Side-chain swaps in a nanobody against SepF

The starting design is a 119-residue nanobody modelled against the cell division protein SepF from Frankiaceae. Every structure and binding effect described here is computed, and nothing has been measured.

Target: MSDDASPDEEALVFEVADYGDAHHAITAYRENGVVIVDYRAADEATQRRVADICTGASLARGFSPFRLATGVYFLTTGRFPTRTERQKFRD

Starting nanobody: QVKLEESGGGLVQAGRSLRLSCAASEHTFSIANIGWFRQAPGKERESVAVINGFLGRTSYADSVKGRFTISRDNAKKTLYLQMNSLKPEDTAVYYCAAQRSIYDTELSWGQGTQVTVSS

Backbone model:
């Protein structure tokens, strides 16, 4: 059961190593709301393609993505990432 | 980074209106996301309203929808927050914040302006 655990749920994180995996993150973004796309495991060429598709998807919804770290984008529905979300990917 | 300075805060009775201003060091259409946060005493800072600089799309926290309006004047490099039907729970320090570019990982912050709503 994918029941909610807490009223303060964080954005879902999608790890993308291959370009083909990106569509899961974009679909979730379109259908459900904010998502985080972590593409740090992808090779350099794939990272560029994933960054471009994330930027395009965010702009199609009227916003720019927030960069949480190199290789990690927060795709927004109109809110800033929380302090916890921002710190998740920083030392 | 973008330098930001808020103004327009003050003491106001519940049910009344107040407009906050945020002077920016750059034209707002060149800023990826810019908006307002607030921090009430003893609470964490929370997002209130966001406008995308490129596309102008706006979004609001549920607690302020229908009462607050974010807007901008690019010629004056200024962001506004029109706050109508103010409630005591809107009492907070209000901050302007900006993500200048999709490549930036840090937000630029203003110093804050106090809004106090008395019943």
């Amino acid at each position: 059961m994918s029941d909610d655990a807490s009223p303060d749920e964080e954005a879902l994180v999608f790890e993308v190593a291959d370009y083909g995996d990106a569509h899961h993150a974009i679909t979730a973004y379109r259908e459900n709301g904010v998502v985080i796309v972590d593409y740090r495991a992808a090779d350099e060429a794939t990272q560029r393609r994933v960054a471009d598709i994330c930027t395009g998807a965010s702009l199609a919804r009227g916003f720019s993505p927030f960069r949480l770290a190199t290789g990690v984008y927060f795709l927004t529905t109109g809110r800033f990432p929380t302090r916890t979300e921002r710190q998740k990917f920083r030392d | 980074q973008v330098k930001l300075e808020e103004s327009g805060g003050g003491l106001v009775q519940a049910g009344r209106s107040l407009r906050l201003s945020c002077a920016a060091s750059e034209h707002t259409f060149s800023i990826a996301n810019i908006g307002w946060f607030r921090q009430a005493p003893g609470k964490e800072r929370e997002s209130v309203a966001v406008i995308n600089g490129f596309l102008g799309r706006t979004s609001y926290a549920d607690s302020v929808k229908g009462r607050f309006t974010i807007s901008r004047d690019n010629a004056k490099k200024t962001l506004y927050l029109q706050m109508n039907s103010l409630k005591p729970e809107d009492t907070a320090v209000y901050y302007c914040a900006a993500q200048r570019s999709i490549y930036d990982t840090e937000l630029s912050w203003g110093q804050g302006t106090q809004v106090t709503v008395s019943s």

Residues are numbered sequentially along each chain, without an antibody numbering scheme. The nanobody's CDR2 covers the target's loop around G62 and F63, while N33 in CDR1 and N52 in CDR2 hydrogen-bond to the target's S64. CDR3 runs along P65 and the strand from F66 to A69, and the binder's F37, V50 and L107 gather around the target's F80. Each variant is compared with the reference, the best design up to that point.

1. What does Q99I+Y103F do in CDR3? The pair is predicted to weaken binding. In the reference, Q99 hydrogen-bonds to the backbone of the target's P65 and rests against F66, while the backbone of Y103 bonds to the target's R67. The swaps remove an amide and a hydroxyl, and the variant cannot be placed reliably on the target. Isoleucine cannot make glutamine's hydrogen bond, but either swap could be responsible.

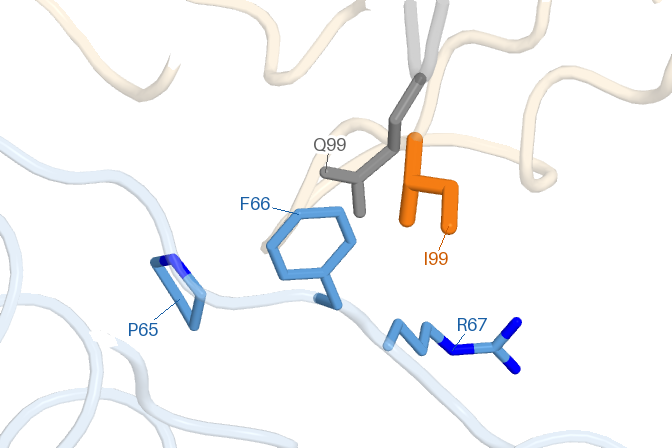
Q99I beside the target's P65, F66 and R67, with the old side chain gray, the new one orange and target residues blue. Only one of the repeated predictions is pictured each time, with dashes for its possible hydrogen bonds; the discussion ignores those that don't recur across predictions.

2. How does T105I fare further along CDR3? It ranks higher and becomes the reference. Like threonine, isoleucine lies against the target's R67, L68 and A69 and keeps a backbone hydrogen bond to R86. Its larger, nonpolar side chain probably suits this stretch of strand better. Elsewhere, the binder's S59 gains a hydrogen bond to the target's G78 backbone, and I102 now touches the target's T55.

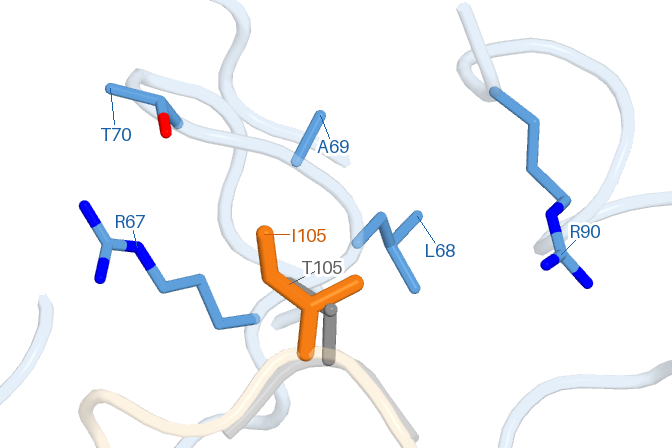
T105I with the target's R67, L68, A69, T70 and R90.

3. What about Y103W, a change of aromatic ring in CDR3? It is expected to hurt badly, and no dependable binding position emerges. Y103 bonds to the target's R67 through its backbone, which tryptophan shares, so that contact does not explain the loss. The larger ring may disturb the loop's shape.

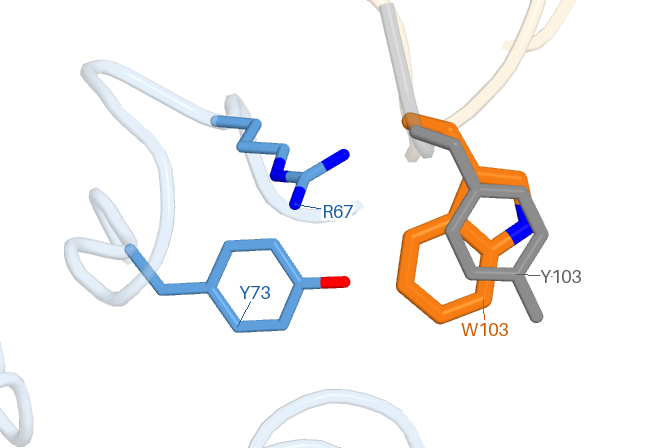
Y103W near the target's R67 and Y73.

4. How does Q99L+L107M compare? This CDR3 variant ranks far lower, with its placement uncertain. Leucine at 99 cannot hydrogen-bond to the target's P65. Methionine brings a more flexible chain to the spot where L107 meets the target's F66, F80 and R86. Their effects cannot be separated here.

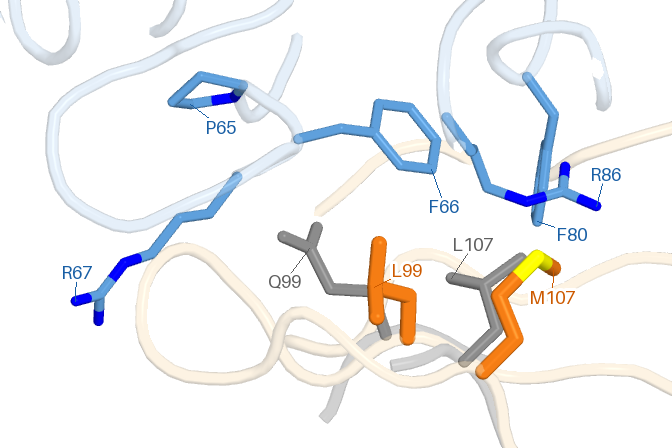
Q99L and L107M among the target's P65, F66, R67, F80 and R86.

5. What happens with F54I+Q99I? Binding is predicted to weaken sharply, and the model finds no convincing arrangement. F54, in CDR2, only grazes the target's S64, whereas Q99 engages both P65 and F66. That makes position 99 the likelier cause, though F54 could matter to its own loop.

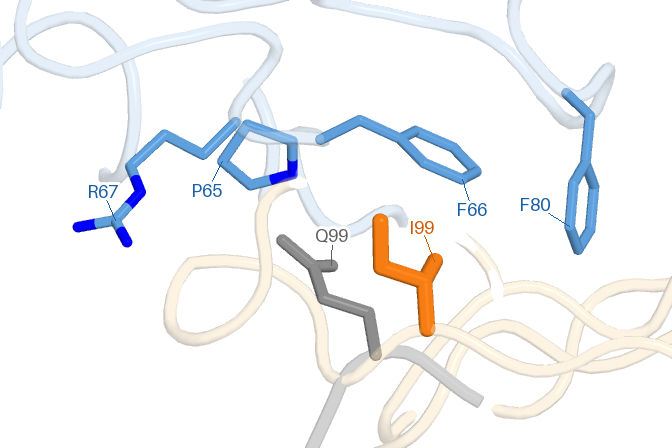
Q99I with the target's P65, F66, R67 and F80.

6. What does Q99T do alone? It ranks far lower and leaves the docking unresolved. Threonine is polar, but it is shorter than glutamine and branches close to the backbone. Its hydroxyl probably cannot reach the carbonyl of the target's P65, suggesting that polarity is not enough.

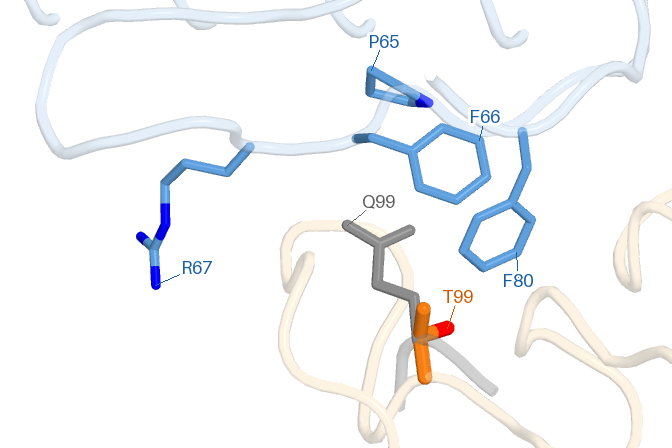
Q99T beside the target's P65, F66, R67 and F80.

7. And Q99I by itself? It is expected to hurt greatly, again without a reliable placement. Isoleucine could in principle lie against the target's F66, but it offers P65 no hydrogen bond donor. This swap alone is enough to account for the losses in variants 1 and 5, although it does not clear its partners there.

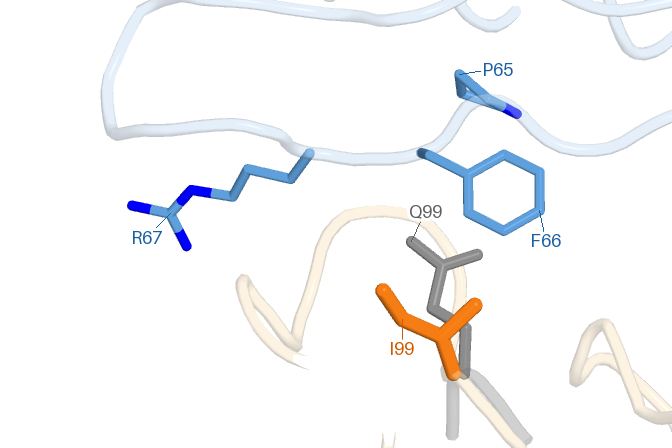
Q99I next to the target's P65, F66 and R67.

8. Where does N33I+I105Q land? It ranks far below the reference, and how it would sit is unclear. N33, in CDR1, hydrogen-bonds to the backbone of the target's S64 and touches F66; isoleucine cannot supply that bond. Meanwhile, glutamine puts a long polar chain where I105 lies along the target's R67 to A69. Either mismatch could be costly.

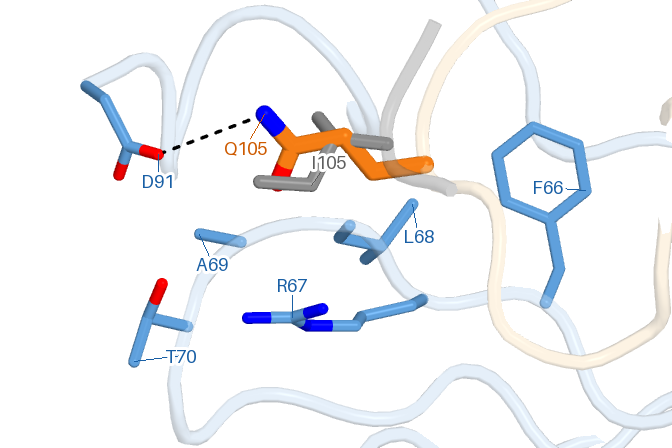
I105Q with the target's F66, R67, L68, A69, T70 and D91.

9. What comes of N52L+I105T? The prediction is much weaker binding, with no trustworthy model of the complex. N52 touches the target's F63 and hydrogen-bonds to S64, and leucine has a similar shape without the polar group. I105T undoes the earlier gain along the target's strand. Since the starting design docks with T105, suspicion falls mainly on N52L, though it is not tested alone.

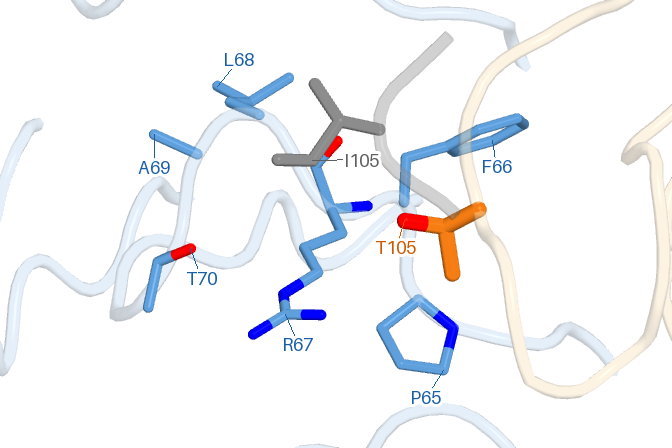
I105T, with the variant laid onto the earlier design's pose, beside the target's P65 through T70.

10. What is the effect of I34L+D104S? The pair is predicted to strengthen binding, and both swaps enter the reference. Before and after, position 34 in CDR1 just brushes the target's F80, and position 104 in CDR3 just brushes R67. The binder's A32 gains a backbone hydrogen bond to the target's S64, while the S47 contact with F80, the I102 contact with T55 and the Y103 bond to R67 disappear. These contacts do not clearly explain the gain, which may come from how the loops settle.

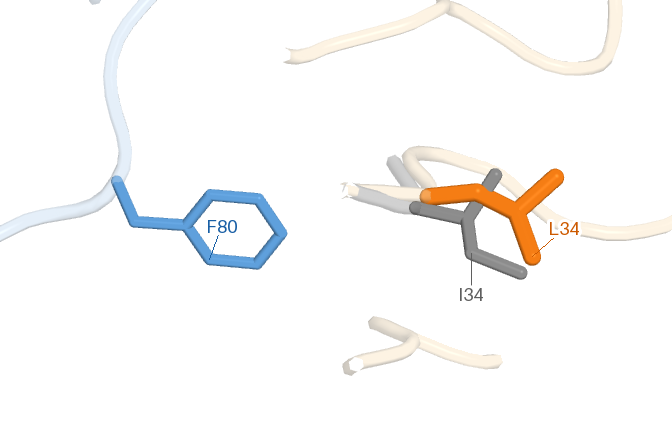
I34L near the target's F80.

11. How does Q99V do in this background? It ranks far lower, with no settled position on the target. Valine is short and nonpolar, so it cannot reproduce Q99's hydrogen bond to the target's P65 and probably covers less of F66.

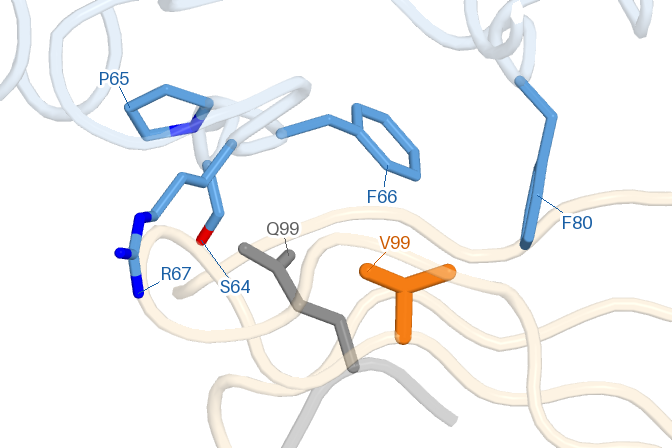
Q99V with the target's S64, P65, F66, R67 and F80.

12. What does Q99I do now that L34 and S104 are present? It is again predicted to weaken binding severely, and the placement remains doubtful. Q99 still bonds to the target's P65 and leans on F66 in this reference. All the replacements tried lack its long, amide-tipped side chain, which is the simplest explanation for their shared result.

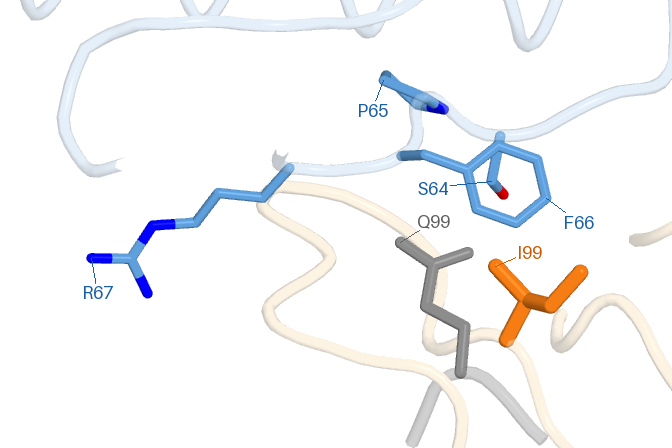
Q99I beside the target's S64, P65, F66 and R67.

13. What about R57H+L107V, spanning CDR2 and CDR3? It is expected to help and becomes the reference. Both smaller side chains keep their target partners: G62 and F63 for H57, and F66 and F80 for V107. The backbone bond to the target's S64 shifts from the binder's A32 to I31, N33 picks up F63, and Y103 regains its bond to R67, while the binder's S59 loses its bond to G78. Less bulk may let the loops seat better, but neither swap can claim the credit alone.

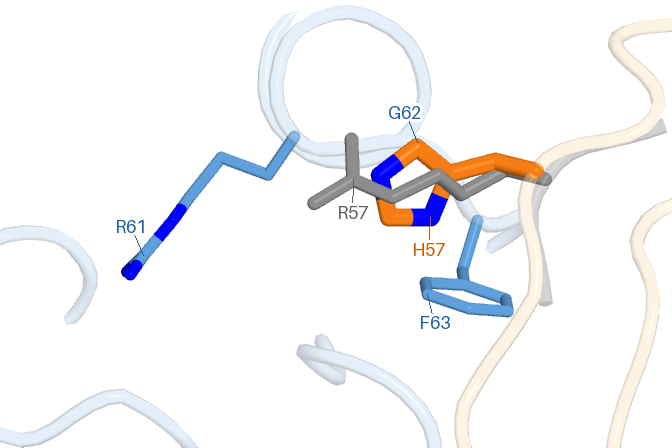
R57H with the target's R61, G62 and F63.

14. How does V50T+H57R fare in CDR2? It ranks lower. T50 keeps valine's contacts with the target's F63, G78 and F80 and adds a hydrogen bond to the G78 backbone. R57 meets G62 and F63, as histidine does. The extra bond may not repay the cost of placing a hydroxyl between two aromatic rings, though the return to arginine could also contribute.

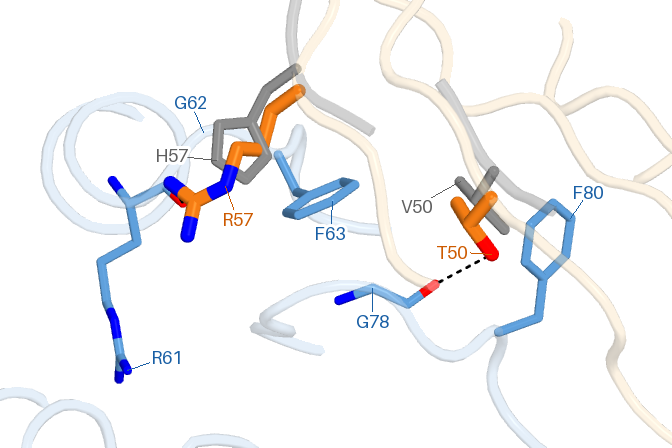
V50T and H57R among the target's R61, G62, F63, G78 and F80.

15. What does L55N do in the same loop? It is predicted to weaken binding. The binder's L55 nestles against the target's L59 and G62, and asparagine trades that packing for a hydrogen bond to the G62 backbone. The binder also loses the I31 bond to S64 and the N33 contact with F63. The target's helical L59 appears to prefer a hydrophobic neighbor.

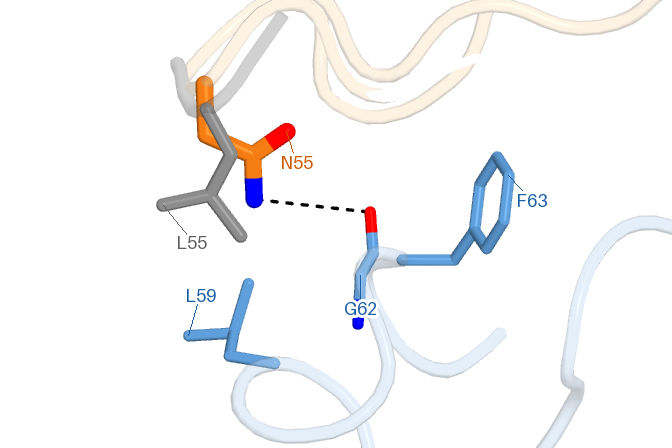
L55N beside the target's L59, G62 and F63.

16. How does I102V compare in CDR3? It is expected to hurt. Valine still touches the target's P65 and keeps the backbone hydrogen bonds to R67 and Y73, so the contacts give no clear reason. With one carbon fewer, it may fill the space beside the proline less completely.

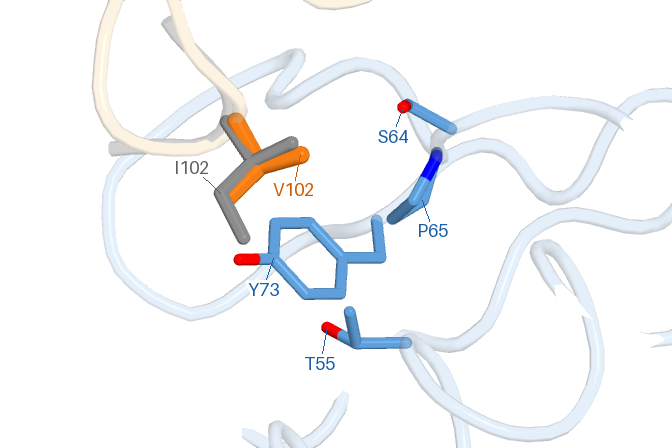
I102V with the target's T55, S64, P65 and Y73.

17. What is the result of L55F+H57R? Predicted binding is about unchanged, and the reference stays. F55 covers the target's L59 and G62 as leucine does, and R57 keeps the contacts with G62 and F63. The binder loses the N52 bond to S64 and the S59 contact with F63. An aromatic ring seems tolerable at 55, though the two swaps could be offsetting each other.

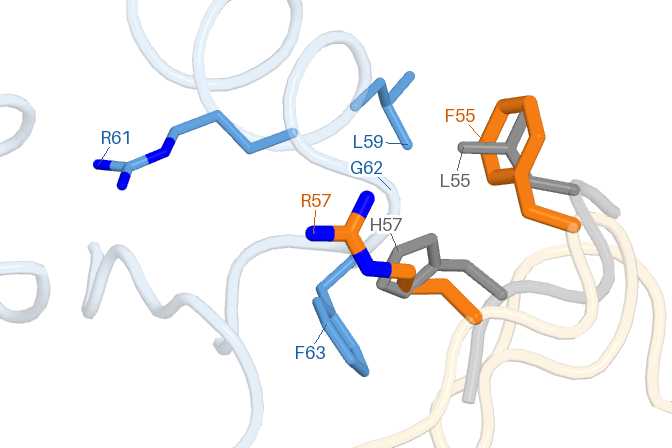
L55F and H57R near the target's L59, R61, G62 and F63.

The best design is variant 13, which carries I34L+R57H+D104S+T105I+L107V. It ranks far higher than the starting nanobody, and its modelled interface is moderately confident.

Final nanobody: QVKLEESGGGLVQAGRSLRLSCAASEHTFSIANLGWFRQAPGKERESVAVINGFLGHTSYADSVKGRFTISRDNAKKTLYLQMNSLKPEDTAVYYCAAQRSIYSIEVSWGQGTQVTVSS

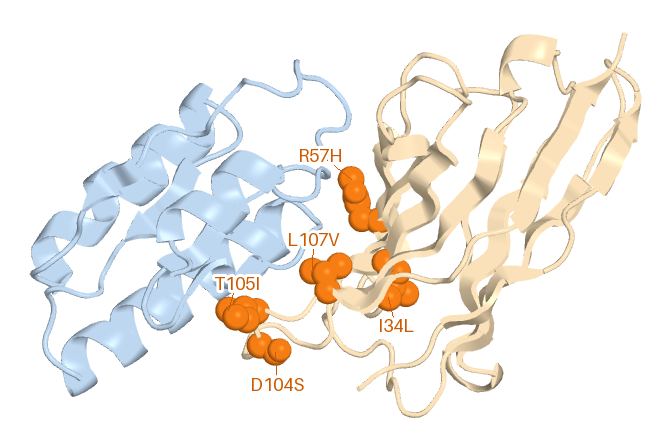
The whole final complex, with the target pale blue, the binder pale orange and side chains that differ from the start as orange spheres.

Against SepF, the predictions favor precise polar contacts at the target's S64 and P65, surrounded by hydrophobic packing. Glutamine at binder position 99 is the clearest requirement, reaching the P65 backbone while lying against F66. The asparagines at 33 and 52, which bond to S64, also look worth keeping, although they were changed only in pairs.

Around that center, the models prefer isoleucine at 102 against the target's P65, isoleucine at 105 along R67 and L68, and tyrosine over tryptophan at 103. Position 55 suits leucine, or perhaps phenylalanine, facing the target's L59. The binder's F37, V50 and V107 give the target's F80 a nonpolar surround. H57 with V107, and L34 with S104, are supported as pairs.

The predictions argue against shorter or nonpolar side chains at 99, trimming I102 and enlarging Y103. They also discourage polar replacements at 55 and possibly 50, where a new hydrogen bond comes with a lower-ranked design.